Tuning a nanobody against a Streptomyces PIN domain-containing protein

The nanobody covers a mostly helical surface of a PIN domain-containing protein from Streptomyces, where nonpolar side chains lie beside polar and charged ones. Every structure and outcome here comes from computer prediction, with nothing measured.

Target: MIGGYVLDAGAIRQLVQGRPAMVARVVVSVERIQILLVPTTALAAGLVGGDISPRRRGQADDALAAPVFDFHDLDRPTAPAVLELATMAGVDLATAHAAHLALRRPGRPVLTAHPAEPHKVHPGIETVELP

Starting nanobody: QVQLVESGGGLVRTGGSLRLSCAASGSISGIWWHKWYRQAPGLQREWIATIYLDGTTEYASSVEGRFTGSRENEETVYLYLNNLEPEDTAVYYCEVLMSGTIRTYWGQGTQVTVSS

Structure prediction before any mutation:
């Protein structure tokens, strides 16, 4: 079984922008039933931006409704562990949340444009780099 | 329902030019790319160009330098066919990837005929 990926905020932003490499990843994941894990902190951080129109935001919401996306909330039991990672590694909350998911799921790389960021949390976190 | 309509085909002499268009209409939930293909009689359908939402374009080597794709808006793209040769004679098809469904849709094609 080919595994899935953990998306960071940058990956979500590229999906909203329709960037070729990210679009290709989503298409392949749908075809091969590779689950894309979305930390909801990364969802929020990826959608924050001054150049995302309400129309583009609505289109992204429609795409993200696909079953290939599996959303993971920063809930009360999870928040302390994610906060500790963010604090100890000096990374933002969305990065720490993505790293938290990846550390608990060996073989699920973080799909990211900035591999150095999850590696600040743990150098053993697998990454797949977006251009 | 999503409808894709290709237009702009026709009969042209060797060395001539045409502009094809592909327009999506209906229940459009966003488009990540348009692709152009062509199929000559008795041959397999051949990919020739991709026009991405972000404006990036890609071309098959057989048409690079002669064909140019451009995006008018999210729903409509053009393919400019320049320096046409008899070997370019084919039905030209448009395919789109709809972001909201993550599915592709095809048009019915437009005929391009290049006479010597």
């Amino acid at each position: 079984m080919i595994g899935g990926y953990v998306l960071d905020a940058g990956a979500i932003r590229q999906l909203v922008q329709g960037r070729p490499a990210m679009v290709a990843r989503v298409v392949v994941s749908v075809e091969r039933i590779q689950i894309l894990l979305v930390p909801t902190t990364a969802l929020a951080a990826g959608l924050v931006g001054g150049d995302i129109s309400p129309r583009r935001r609505g289109q992204a919401d429609d795409a993200l409704a696909a079953p290939v996306f599996d959303f993971h909330d920063l809930d009360r039991p999870t928040a302390p562990a994610v906060l500790e990672l963010a604090t100890m590694a000096g990374v933002d909350l969305a990065t720490a949340h993505a790293a938290h998911l990846a550390l608990r799921r060996p073989g699920r790389p973080v799909l990211t444009a900035h591999p150095a960021e999850p590696h600040k949390v743990h150098p053993g976190i697998e990454t797949v780099e977006l251009p | 329902q999503v409808q894709l309509v290709e237009s702009g085909g026709g009969l042209v002499r060797t060395g001539g030019s045409l502009r094809l268009s592909c327009a999506a209409s209906g229940s459009i939930s966003g488009i990540w790319w348009h692709k152009w293909y062509r199929q000559a009689p008795g041959l397999q359908r051949e990919w020739i160009a991709t026009i991405y939402l972000d404006g990036t374009t890609e071309y098959a080597s057989s048409v690079e330098g002669r064909f140019t794709g451009s995006r008018e808006n999210e729903e409509t793209v053009y393919l400019y066919l320049n320096n046409l040769e008899p070997e370019d004679t084919a039905v030209y098809y448009c395919e789109v990837l709809m972001s909201g469904t993550i599915r592709t849709y095809w048009g019915q094609g437009t005929q391009v005929t290049v006479s010597s």

Numbering runs sequentially along each chain, not by an antibody scheme, and residues are the binder's unless marked as target. Each round alters the template, the best design so far.

1. Q: CDR1's S29 grazes target Q59 and D62, and W33 grazes target V23. Is S29G with W33L a predicted upgrade for binding? A: No, a large downgrade, and the template stays. No reliable pose emerges. Such faint contacts do not explain the loss.

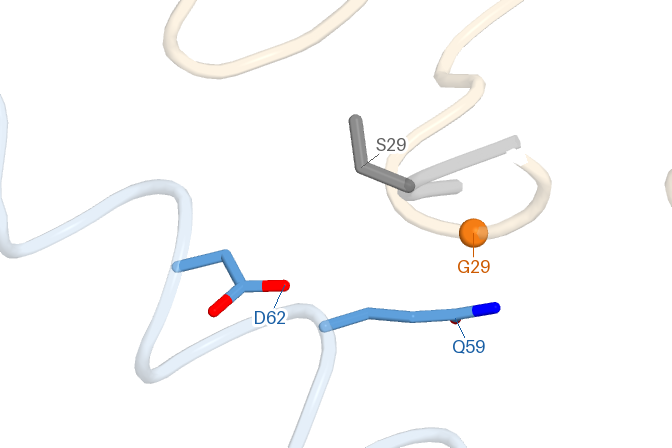
S29G overlaid on the template's pose near target Q59 and D62, with old side chains gray, new ones orange and target residues blue. These views use one predicted model apiece and draw its polar contacts as dashes; the description keeps to bonds found in a majority of the models.

2. Q: W32 rests on target L15, V23, V26 and A63, D54 pairs with target R19, and I102 meets target V26 and V30. Do W32Y, D54E and I102N weaken or strengthen the modelled association? A: They weaken it greatly and are dropped. Placement becomes uncertain, perhaps because tyrosine and asparagine suit the nonpolar patch less well.

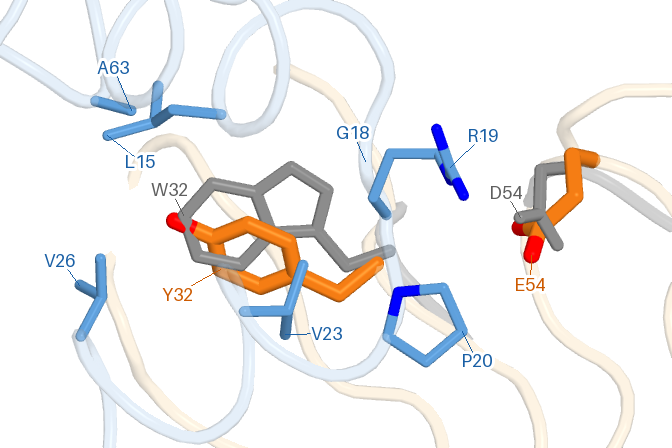
W32Y and D54E overlaid on the template's pose near target L15, R19 and V23.

3. Q: In CDR2, Y52 and D54 lie against target P20, while CDR3's I102 covers target V26 and V30. In which direction do Y52W, D54E and I102W push predicted binding? A: Upward, giving a new template. W102 adds target L15, V23, V27 and A63, hydrogen-bonding to that alanine's backbone. W52 adds target V23, and E54 lies along target G18, R19 and P20. Larger rings probably bury more nonpolar surface, though no substitution is isolated.

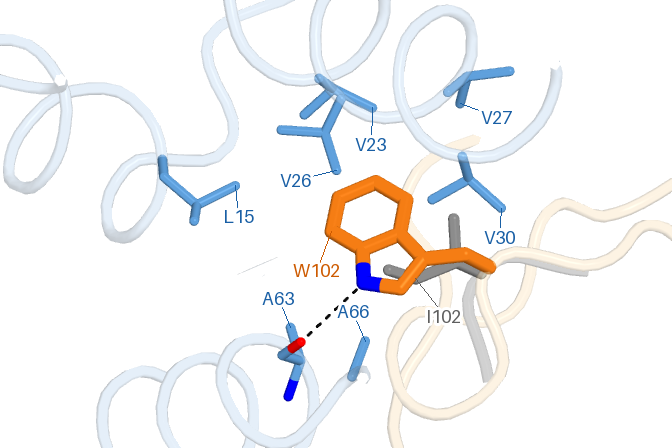
I102W among target L15, V23, V26, V27, V30 and A63.

4. Q: E54 lines target G18, R19 and P20, and G100 skims target D62. What is the computed effect of E54Y with G100R on binding? A: Strongly negative, so neither is kept. Y54 touches target Q17, G18 and R56, L53 loses target R56, and R100 gains nothing. Removing the acid beside target R19 may be costly.

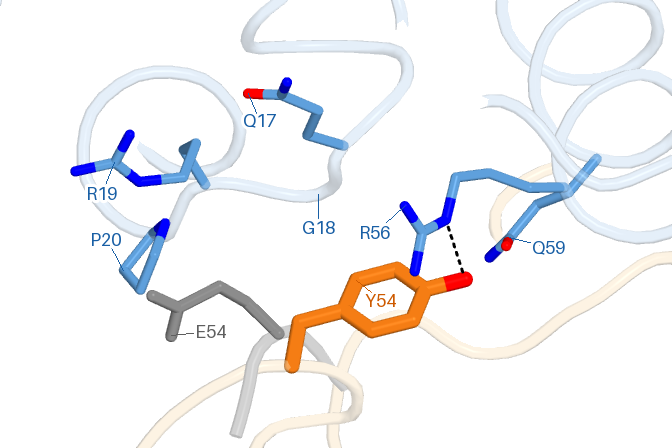
E54Y near target Q17, G18, R19 and R56.

5. Q: I31 brushes target Q59, L97 touches target V27, and W102 spans the nonpolar patch. Are I31V, L97N and W102A a predicted upgrade? A: No, a steep downgrade, leaving the template unchanged. The binder has no dependable pose, plausibly because alanine and asparagine cannot replace the lost hydrophobic bulk.

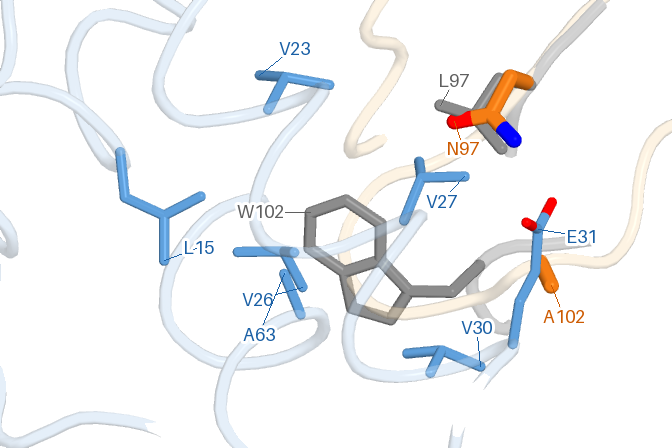
W102A and L97N overlaid on the template's pose near target V23, V27 and V30.

6. Q: In CDR3, M98 has no lasting partner, S99 meets target Q59, and G100 skims target D62. Do M98E, S99V and G100S weaken or strengthen the modelled association? A: They strengthen it, and all enter the template. V99 touches target Q59 and A63, S100 meets target D62, and E98 stays free. S29 gains hydrogen bonds to target Q59 and D62. Adding a branched side chain and replacing glycine may steady the loop.

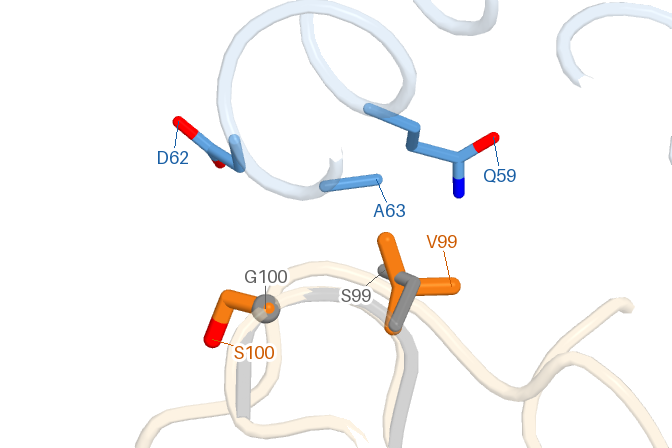
S99V and G100S beside target Q59, D62 and A63.

7. Q: S29 hydrogen-bonds to target Q59 and D62, G30 brushes target Q59, and L97 touches target V27. Which way do S29P, G30S and L97I push predicted binding? A: Sharply downward, and the template holds. The pose shifts, P29 and S30 lack steady contacts, and I97 only grazes target V23 and V27. Proline has neither a hydroxyl nor a backbone NH, which may contribute.

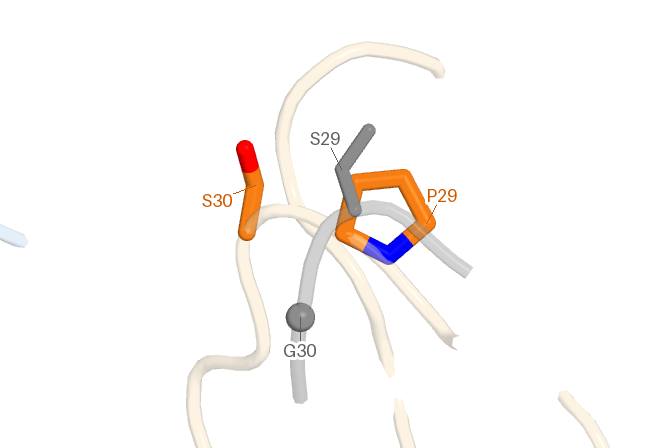
S29P and G30S, with the old binder overlaid on the new pose.

8. Q: S100 sits against target D62, and W102 covers the nonpolar patch. What is the expected effect of S100R with W102I on binding? A: Very negative, so both are discarded. No trustworthy pose results. Isoleucine probably fills less of the patch, and arginine may crowd its edge.

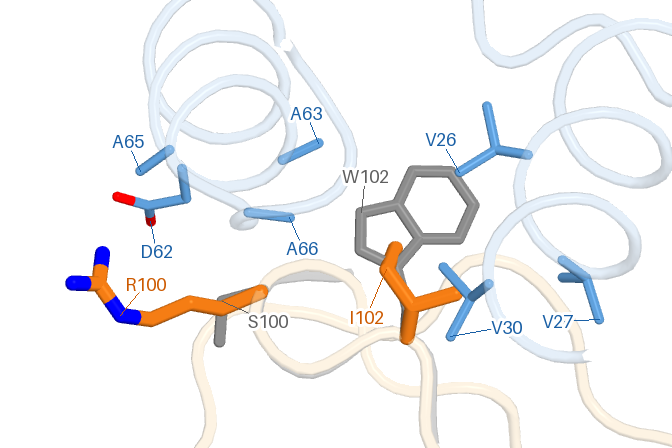
W102I and S100R near target V26, V30 and D62.

9. Q: G30 brushes target Q59, L53 leans on target R56, and E54 now forms a salt bridge with target R19. Are G30T, L53N and E54S a predicted upgrade? A: No, a major downgrade, and none is retained. N53 hydrogen-bonds to target R56 and Q59, and T30 grazes target D62, but S54 has no steady partner and S29 loses target D62. The lost polar contacts may outweigh the new ones.

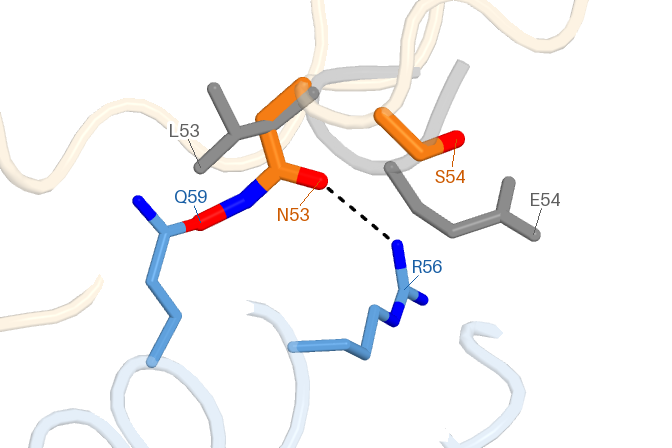
E54S and L53N near target R56 and Q59, with the old binder overlaid on the new pose.

10. Q: V99 contacts target Q59 and A63, and W102 lies across the target's valines. Do V99N and W102Q weaken or strengthen the computed association? A: They weaken it severely, so the template stands. The binder cannot be placed reliably, probably because polar amides are costly to bury against hydrocarbon.

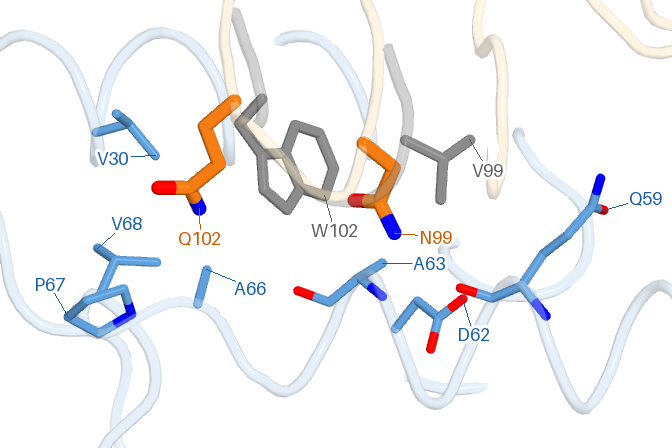
W102Q and V99N overlaid on the template's pose near target V30, Q59 and A63.

11. Q: S29 bonds to target Q59 and D62, W52 covers target P20 and V23, and V99 meets target Q59 and A63. In which direction do S29K, W52R and V99K push modelled binding? A: Far downward, and all are dropped. The pose is unresolved. Long cationic side chains may fit poorly and repel the target's arginines.

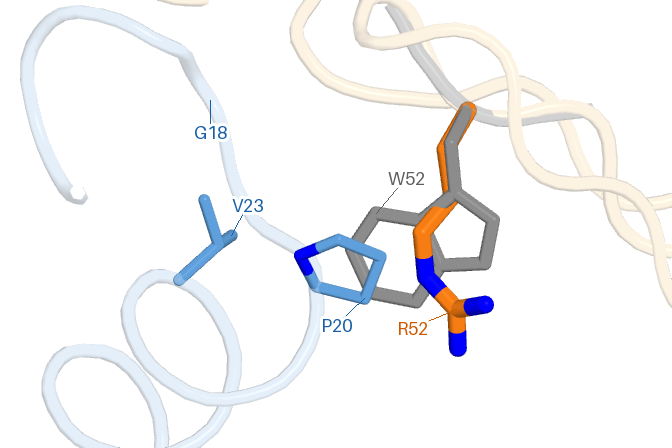
W52R overlaid on the template's pose near target G18, P20 and V23.

12. Q: L53 touches target R56, V99 target Q59 and A63, and W102 the nonpolar patch. What is the predicted effect of L53D, V99F and W102L on binding? A: Heavily negative, and the template remains. No convincing pose appears. Both CDR3 substitutions stay hydrophobic, suggesting that shape matters too, though L53D could share the blame.

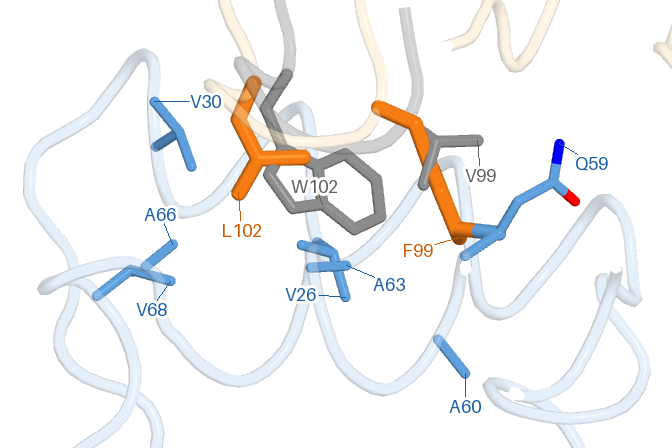
W102L and V99F near target V26, V30, Q59 and A63.

13. Q: W33 grazes target V23, and L53 leans on target R56. Is W33F with L53R a predicted upgrade? A: Yes, and the pair joins the template. F33 makes no steady contact. R53 still lies against target R56 and hydrogen-bonds to target Q59 and the backbone of target V16. These bonds may outweigh the adjacent like charge and E74's lost salt bridge to target R55, though F33 could also contribute.

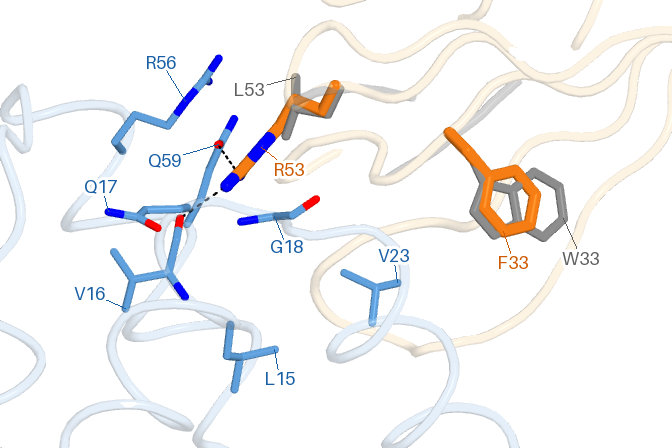
L53R and W33F near target V16, V23, R56 and Q59.

14. Q: S29 bonds to target Q59 and D62, and R53 to target V16 and Q59. Do S29T and R53K weaken or strengthen the modelled association? A: They weaken it and are set aside. Both keep their bonds to target Q59, but those to target D62 and V16 disappear. Framework E74 swaps its salt bridge from target R56 to R55, and E75 loses its own. Lysine probably cannot bridge partners as arginine's forked tip does.

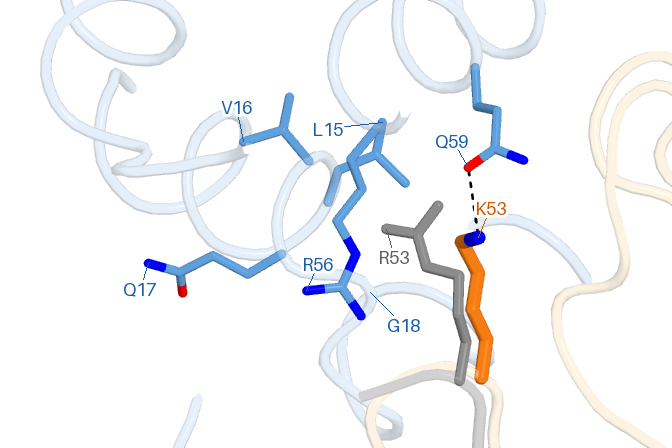
R53K near target V16, R56 and Q59.

15. Q: V99 meets target Q59 and A63, while W102 spans the patch and bonds to target A63. Which way do V99S and W102I push predicted binding? A: Downward, so the template stays. S99 only brushes target A63. I102 touches target V26, V30 and A66 without the hydrogen bond. Reduced coverage is a likely cause.

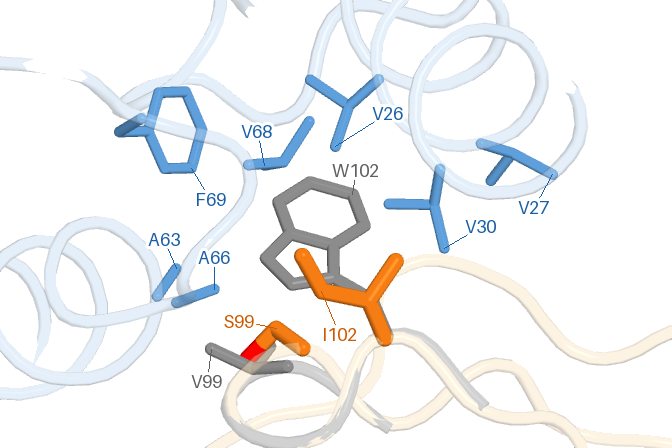
W102I and V99S near target V26, V30, A63 and A66.

The best design comes from round 13 and is predicted to bind far better than the start. It carries W33F, Y52W, L53R, D54E, M98E, S99V, G100S and I102W.

Final nanobody: QVQLVESGGGLVRTGGSLRLSCAASGSISGIWFHKWYRQAPGLQREWIATIWREGTTEYASSVEGRFTGSRENEETVYLYLNNLEPEDTAVYYCEVLEVSTWRTYWGQGTQVTVSS

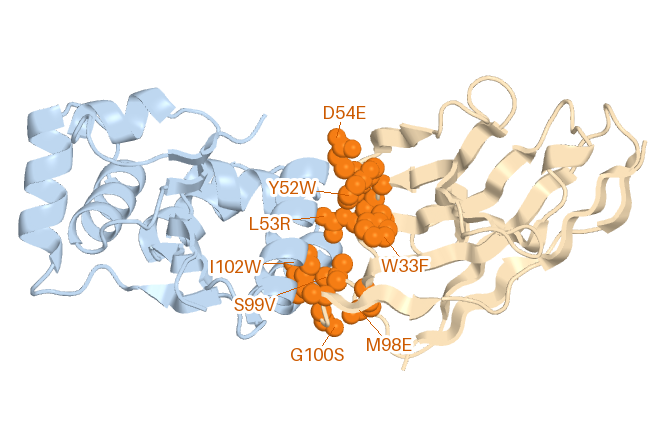
The final complex, with the target pale blue, the binder pale orange and side chains changed from the start as orange spheres.

The predictions favor tryptophans at binder positions 32, 52 and 102 over the target's nonpolar patch, supported by L97 and a compact V99. Around them, they favor S29 and R53 for hydrogen bonds, a small residue at 100, an acid at 54 facing target R19, and E74 and E75 facing target R55 and R56. They disfavor smaller or polar replacements for W102, arginine at 100, and removing S29 or the acid at 54. Because substitutions always come in groups, each preference remains an inference.